# Designing a nanobody against a Xanthomonas tail assembly chaperone

Target, the Xanthomonas tail assembly chaperone: MSIKRGQAPKKIAAPLKFAGVAEKFQLDVVFINRKPSEVDALIAEGKSVSEVILFLLDSWDTDYPLSVEGINELEDDHMGVCQGIIQGYYRARRVDLEKN

Starting nanobody, numbered sequentially along the chain: QVKLEESGGGSVQTGGSLRLTCAASGRTEFISAVGWFRQAPGKEREFVSGIDFADDDPGYADSVKGRFTISRDNAKNTVDLQMNSLKPEDTAIYYCAAARWAGSLDRESDYKYWGQGTQVTVSS

Structure prediction before any mutation:
């Protein structure tokens, strides 16, 4: 089936796995498939990391509130999680040439 | 704003080793890839090595595979290029570059942020 305009997924479910010295956990998220230009605009406006992450997330499977405050609390408790969510978003929307 | 600073360049004899470091500062949270490019006198700039932050998958130009190793230290916001078994043809200015939206590691036009470059000279 040929690719046609308007067929990009609107939302992308992604399991995000984290590991550190003291812990391992998984955060299941649903990303909103935002365009690069939309994300770049928020960064240019000086939005915080948590504000950008909130723009990218439709839902997640944790009892932390899905809000700037909840994202900040999650980062305070698990340093590095915000960067992991951002990298997870990049991976979730990437396509690669399929090998034989 | 992302700023990149290369260090570790210098002169070495054929067969020697050098380690280049790219230090990133500023708003680095949204960088998805870092690459090393080099430009020898009279030649176009070419891809050397890169690393995709989403899956930590390294990439190498054919001419450096097996000799160069790229690695990153997320805690220090650095990406290193270990260059072993250096040859005179590796002589070039080496640039660190970073991308927010990278389609592939070797696509120079995806890299929005560039360092000033560091000279590597390999003598016979």

All structures and binding effects described here were computed, not measured.

## Round 1: F30Y

In simulations, the F30Y variant was predicted to bind less favorably than the starting design, which remained the reference. In the binder's CDR1, Tyr30 kept Phe30's packing against target Ile43, Val49, Val52 and Ile86, and its backbone hydrogen bond to target Tyr90. The cost may have arisen elsewhere: binder Arg27 and Asn74 lost their hydrogen bonds to target Lys47 and Gln83, respectively.

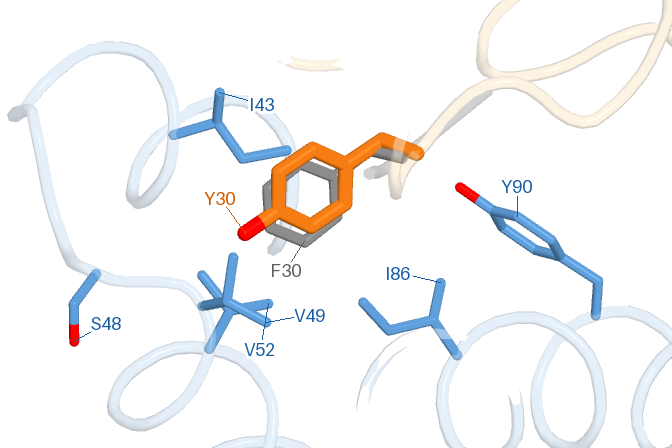
F30Y near target Ile43, Val49, Val52 and Ile86, with the old side chain gray, the new one orange and target residues blue. Here and below, any dashes link polar atoms that lie close in one sampled model; the text counts only contacts that most of the models share.

## Round 2: S32I

With S32I, predicted binding deteriorated sharply. Ser32 of CDR1 had rested against target Tyr90, and the branched isoleucine may have been too bulky there. The variant could not be placed reliably, so that explanation remained tentative.

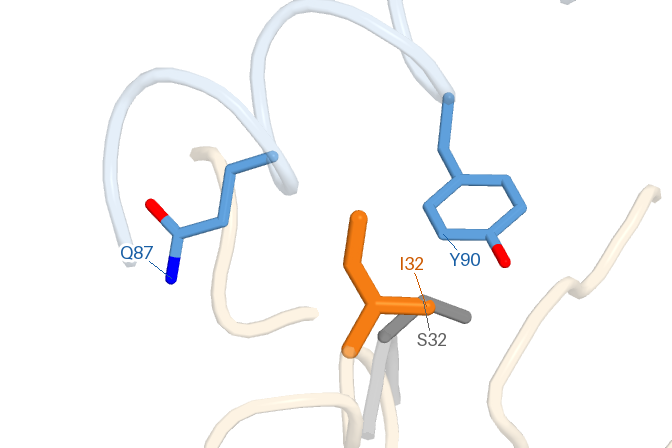
S32I beside target Gln87 and Tyr90.

## Round 3: R100S

For R100S, the computed verdict was strongly unfavorable. Arg100 of CDR3 had formed a salt bridge with target Asp40 and packed against target Ile43, whereas the short, neutral serine hardly reached the surface. Binder residues 30, 31 and 54 also lost backbone hydrogen bonds, suggesting a wider loosening.

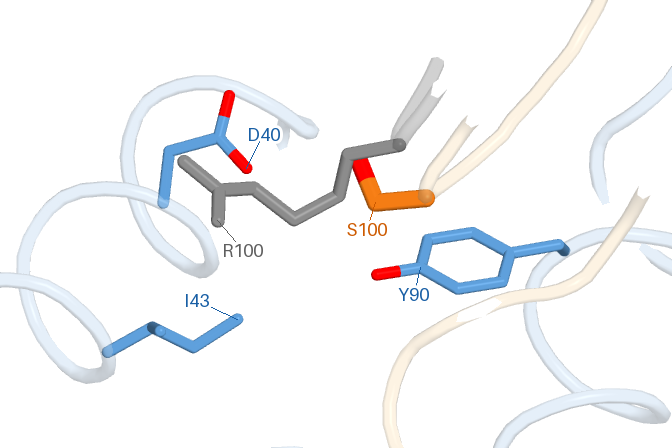
R100S near target Asp40, Ile43 and Tyr90.

## Round 4: R100L

The R100L variant was predicted to bind less favorably than the reference. Leucine, which cannot form a salt bridge, made only a backbone hydrogen bond to target Tyr90. Neighboring binder Trp101 also stopped packing against target Asp40.

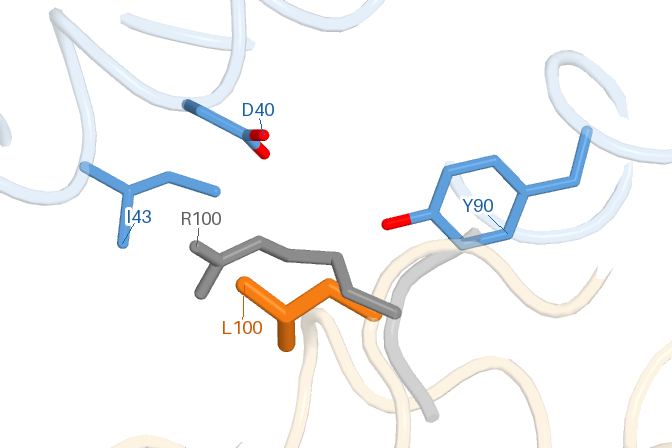
R100L near target Asp40, Ile43 and Tyr90.

## Round 5: F30L

After F30L, predicted binding fell steeply. No trustworthy arrangement of the complex emerged. Leucine may have been too small, or wrongly shaped, for the hydrophobic target patch that the phenylalanine ring had covered.

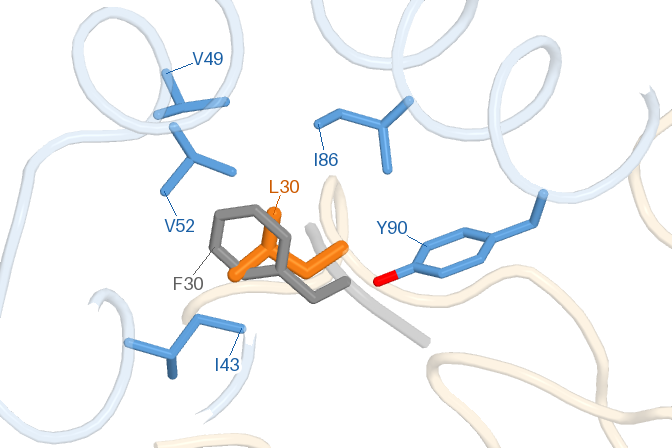
F30L near target Ile43, Val49, Val52 and Ile86.

## Round 6: E29F and F53E

For E29F with F53E, the predicted verdict was strongly unfavorable. In CDR1, Glu29 had touched only target Val49, while Phe29 also reached target Cys82, Gln83 and Ile86. Position 53 in CDR2 merely grazed target Gln87 before and after. Binder Ile31 and Asn74 lost hydrogen bonds, and binder Arg100 left target Ile43. Neither swap could be blamed individually.

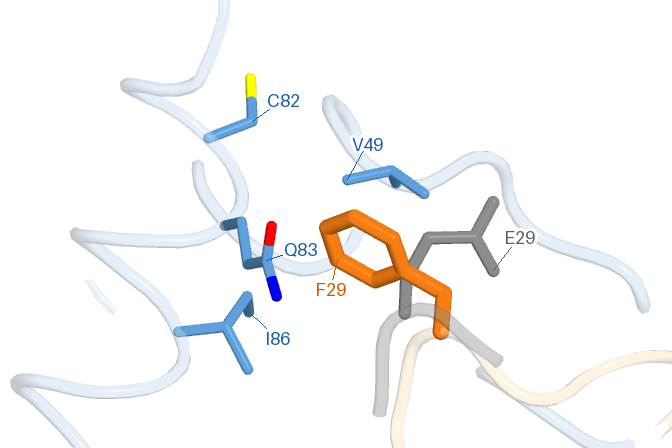
E29F near target Val49, Cys82, Gln83 and Ile86.

## Round 7: D52I

In simulations, the D52I variant was predicted to bind more favorably, and it became the reference. Isoleucine at this CDR2 position only brushed target Arg94, and the salt bridges from both binder Asp52 and Asp55 to that arginine disappeared. Binder Ala54 gained packing against target Gln87, but the contacts did not readily explain the improvement.

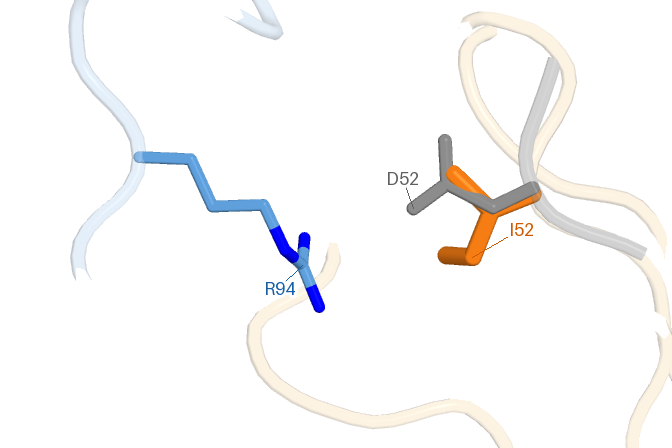
D52I beside target Arg94.

## Round 8: R100Y

With R100Y, computed binding deteriorated. Tyrosine preserved the packing against target Ile43 but gave up the salt bridge to target Asp40. Binder Ala54 gained contact with target Arg91, and binder Asp55 paired again with target Arg94, yet these apparently did not make up for the missing charge.

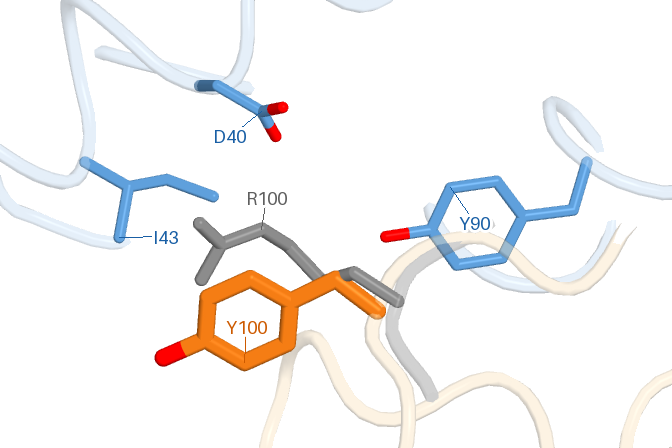
R100Y near target Asp40, Ile43 and Tyr90.

## Round 9: F30Y and I52H

For F30Y with I52H, the predicted verdict was favorable, and both entered the reference. Tyr30 retained the phenylalanine's contacts except target Val49, while His52 packed against target Arg94, which isoleucine had only skimmed. Binder Asp55 regained its bridge to Arg94, although binder Arg27 lost its hydrogen bond. Binder Ala54 packed against target Arg91 and moved its backbone hydrogen bond from there to target Gln87.

Since F30Y alone had fared worse in round 1, histidine was the likelier contributor, but it was never tested separately.

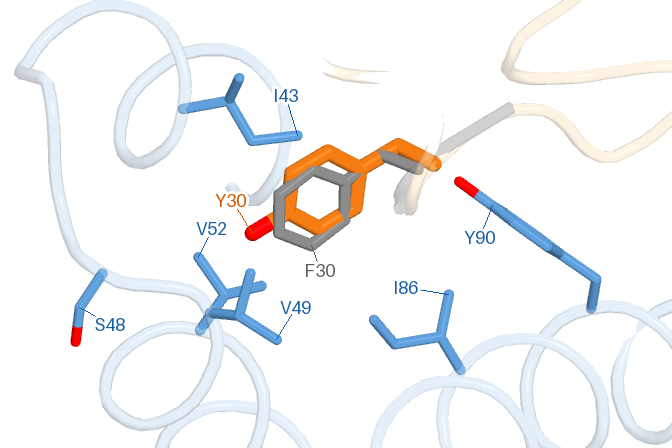
F30Y near target Ile43, Val49, Val52 and Ile86.

## Round 10: E29D and Y30F

The modelled variant carrying E29D and Y30F bound about as favorably as the reference, which was retained. Asp29 stayed against target Val49 and added a backbone hydrogen bond to target Gln83, while Phe30 recovered contact with Val49. Binder Arg27 and Arg100 also gained hydrogen bonds. More contacts thus did not guarantee better predicted binding.

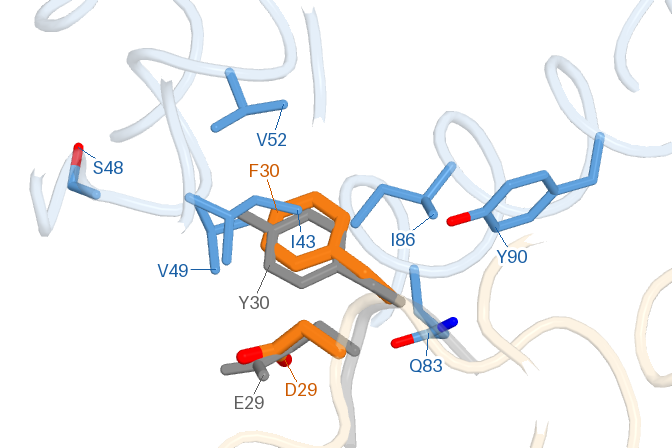
Y30F and E29D near target Ile43, Val49, Gln83 and Ile86.

## Round 11: A54L

After A54L, predicted binding worsened greatly. Ala54 of CDR2 had nestled against target Gln87 and Arg91, with its backbone hydrogen-bonded to Gln87. Leucine plausibly crowded this spot, although the modelled complex was too uncertain to show it.

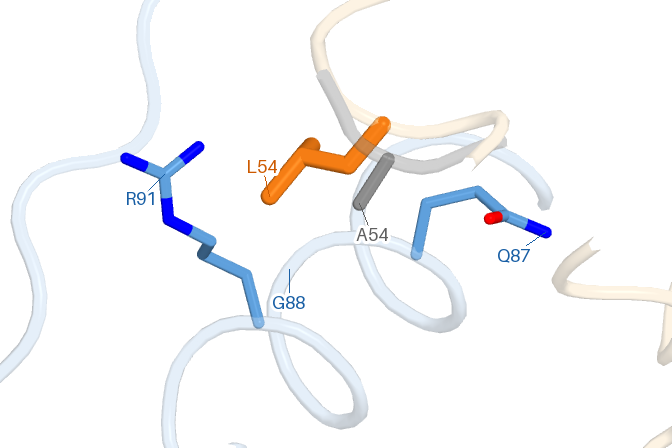
A54L near target Gln87, Gly88 and Arg91.

## Round 12: W101A

For W101A, the computed verdict was strongly unfavorable. Trp101 of CDR3 had packed against target Pro36, Val39, Asp40, Tyr89 and Tyr90, and hydrogen-bonded to Asp40. Alanine kept only the Tyr90 contact, and binder residues 30, 31 and 54 lost backbone hydrogen bonds. Despite gains at binder positions 29, 30 and 52, the missing indole ring appeared decisive.

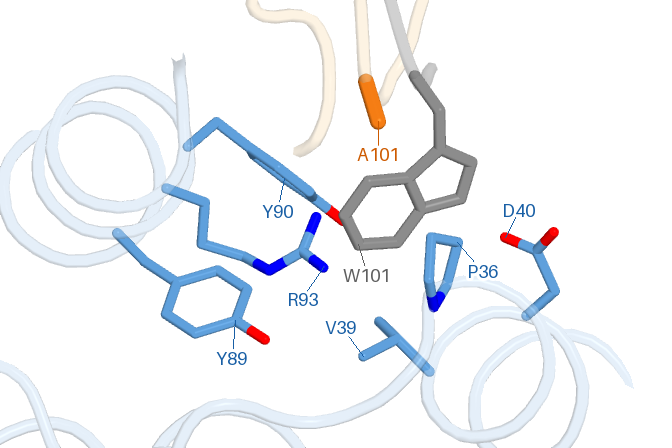
W101A near target Pro36, Val39, Asp40, Tyr89 and Tyr90.

## Round 13: R100V

Simulations predicted that the R100V variant would bind less favorably than the reference. Valine made only glancing contact with target Asp40 and Tyr90. It evidently lacked both the charge for the salt bridge and the reach to target Ile43.

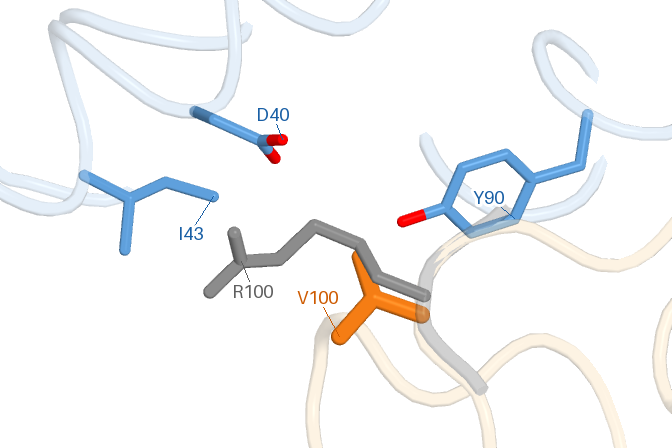
R100V near target Asp40, Ile43 and Tyr90.

## Round 14: E29I

With E29I, predicted binding improved, and the variant became the reference. Isoleucine extended the contact from target Val49 to Cys82, Gln83 and Ile86, a largely nonpolar surface that probably suited it better than a charged glutamate. Phe29 had reached the same residues in round 6, so that setback may have reflected its bulk or the accompanying F53E.

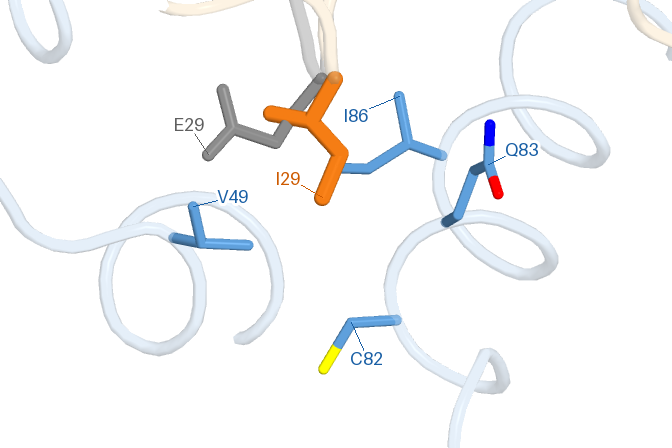
E29I near target Val49, Cys82, Gln83 and Ile86.

## Round 15: R100D

For R100D, the predicted verdict was strongly unfavorable. Aspartate exchanged arginine's contacts for a backbone hydrogen bond to target Tyr90, and binder Trp101 lost packing against target Asp40. Leucine had shown the same pattern at lower cost, suggesting additional repulsion between the new negative charge and Asp40.

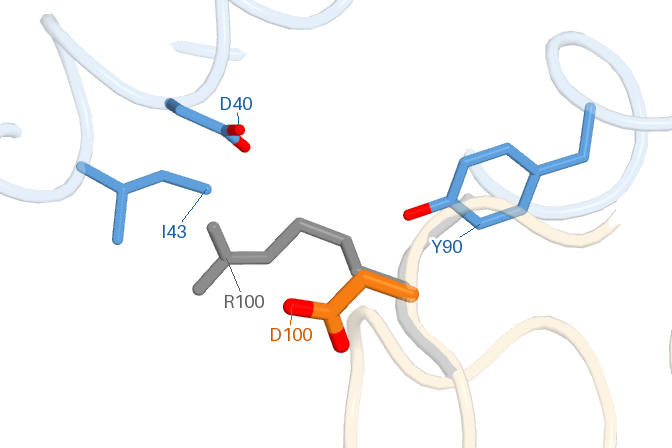
R100D near target Asp40, Ile43 and Tyr90.

## Round 16: Y30F and A54I

The variant carrying Y30F and A54I was predicted to bind far less favorably than the reference. Phe30 added contact with target Val49, while Ile54 left target Gln87 to sit against Tyr90 and Arg91. Binder Arg100 gained a backbone hydrogen bond, but binder Ile31 lost its own, and binder Trp101 stopped packing against target Asp40. Rounds 10 and 11 pointed to bulk at position 54 as the likelier cause, without isolating it.

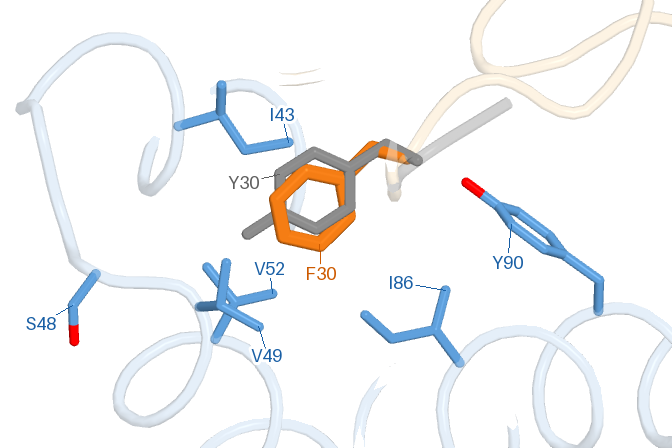
Y30F near target Ile43, Val49, Val52 and Ile86.

## The final design

The best design came from round 14 and differed from the start by E29I, F30Y and D52H. It was predicted to bind far better, with a confidently modelled interface.

Final sequence: QVKLEESGGGSVQTGGSLRLTCAASGRTIYISAVGWFRQAPGKEREFVSGIHFADDDPGYADSVKGRFTISRDNAKNTVDLQMNSLKPEDTAIYYCAAARWAGSLDRESDYKYWGQGTQVTVSS

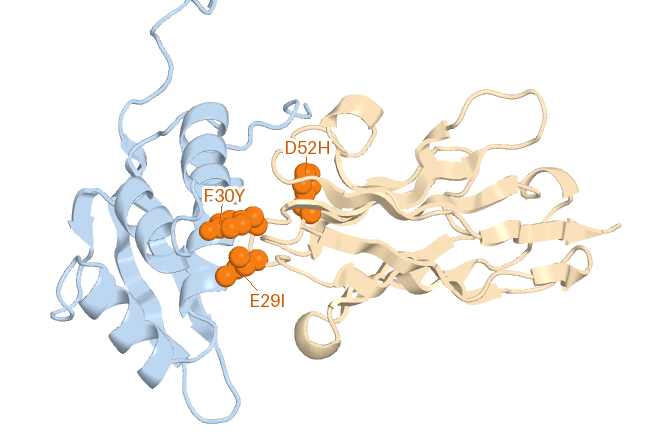
The final complex, with the target pale blue, the binder pale orange and side chains that differ from the start as orange spheres.

## What the target asked of a binder

The predictions favored two CDR3 anchors around target Asp40: a long, positive arginine at binder position 100 and a broad tryptophan at 101. Every replacement tried at either position weakened predicted binding.

In CDR1, they favored isoleucine at 29 and an aromatic ring at 30, covering the hydrophobic target surface around Ile43, Val49, Val52 and Ile86. Neither tyrosine nor phenylalanine was consistently superior at 30.

In CDR2, the best design placed His52 against target Arg94, with binder Asp55 and Asp57 supplying salt bridges to that arginine and Asp55 also reaching target Arg91. An acid at 52 was dispensable.

The predictions also favored keeping binder Ser32 and Ala54 small. They argued against bulky aliphatic side chains at those positions, leucine at 30, alanine at 101, and any loss of the positive charge at 100, especially to serine or aspartate.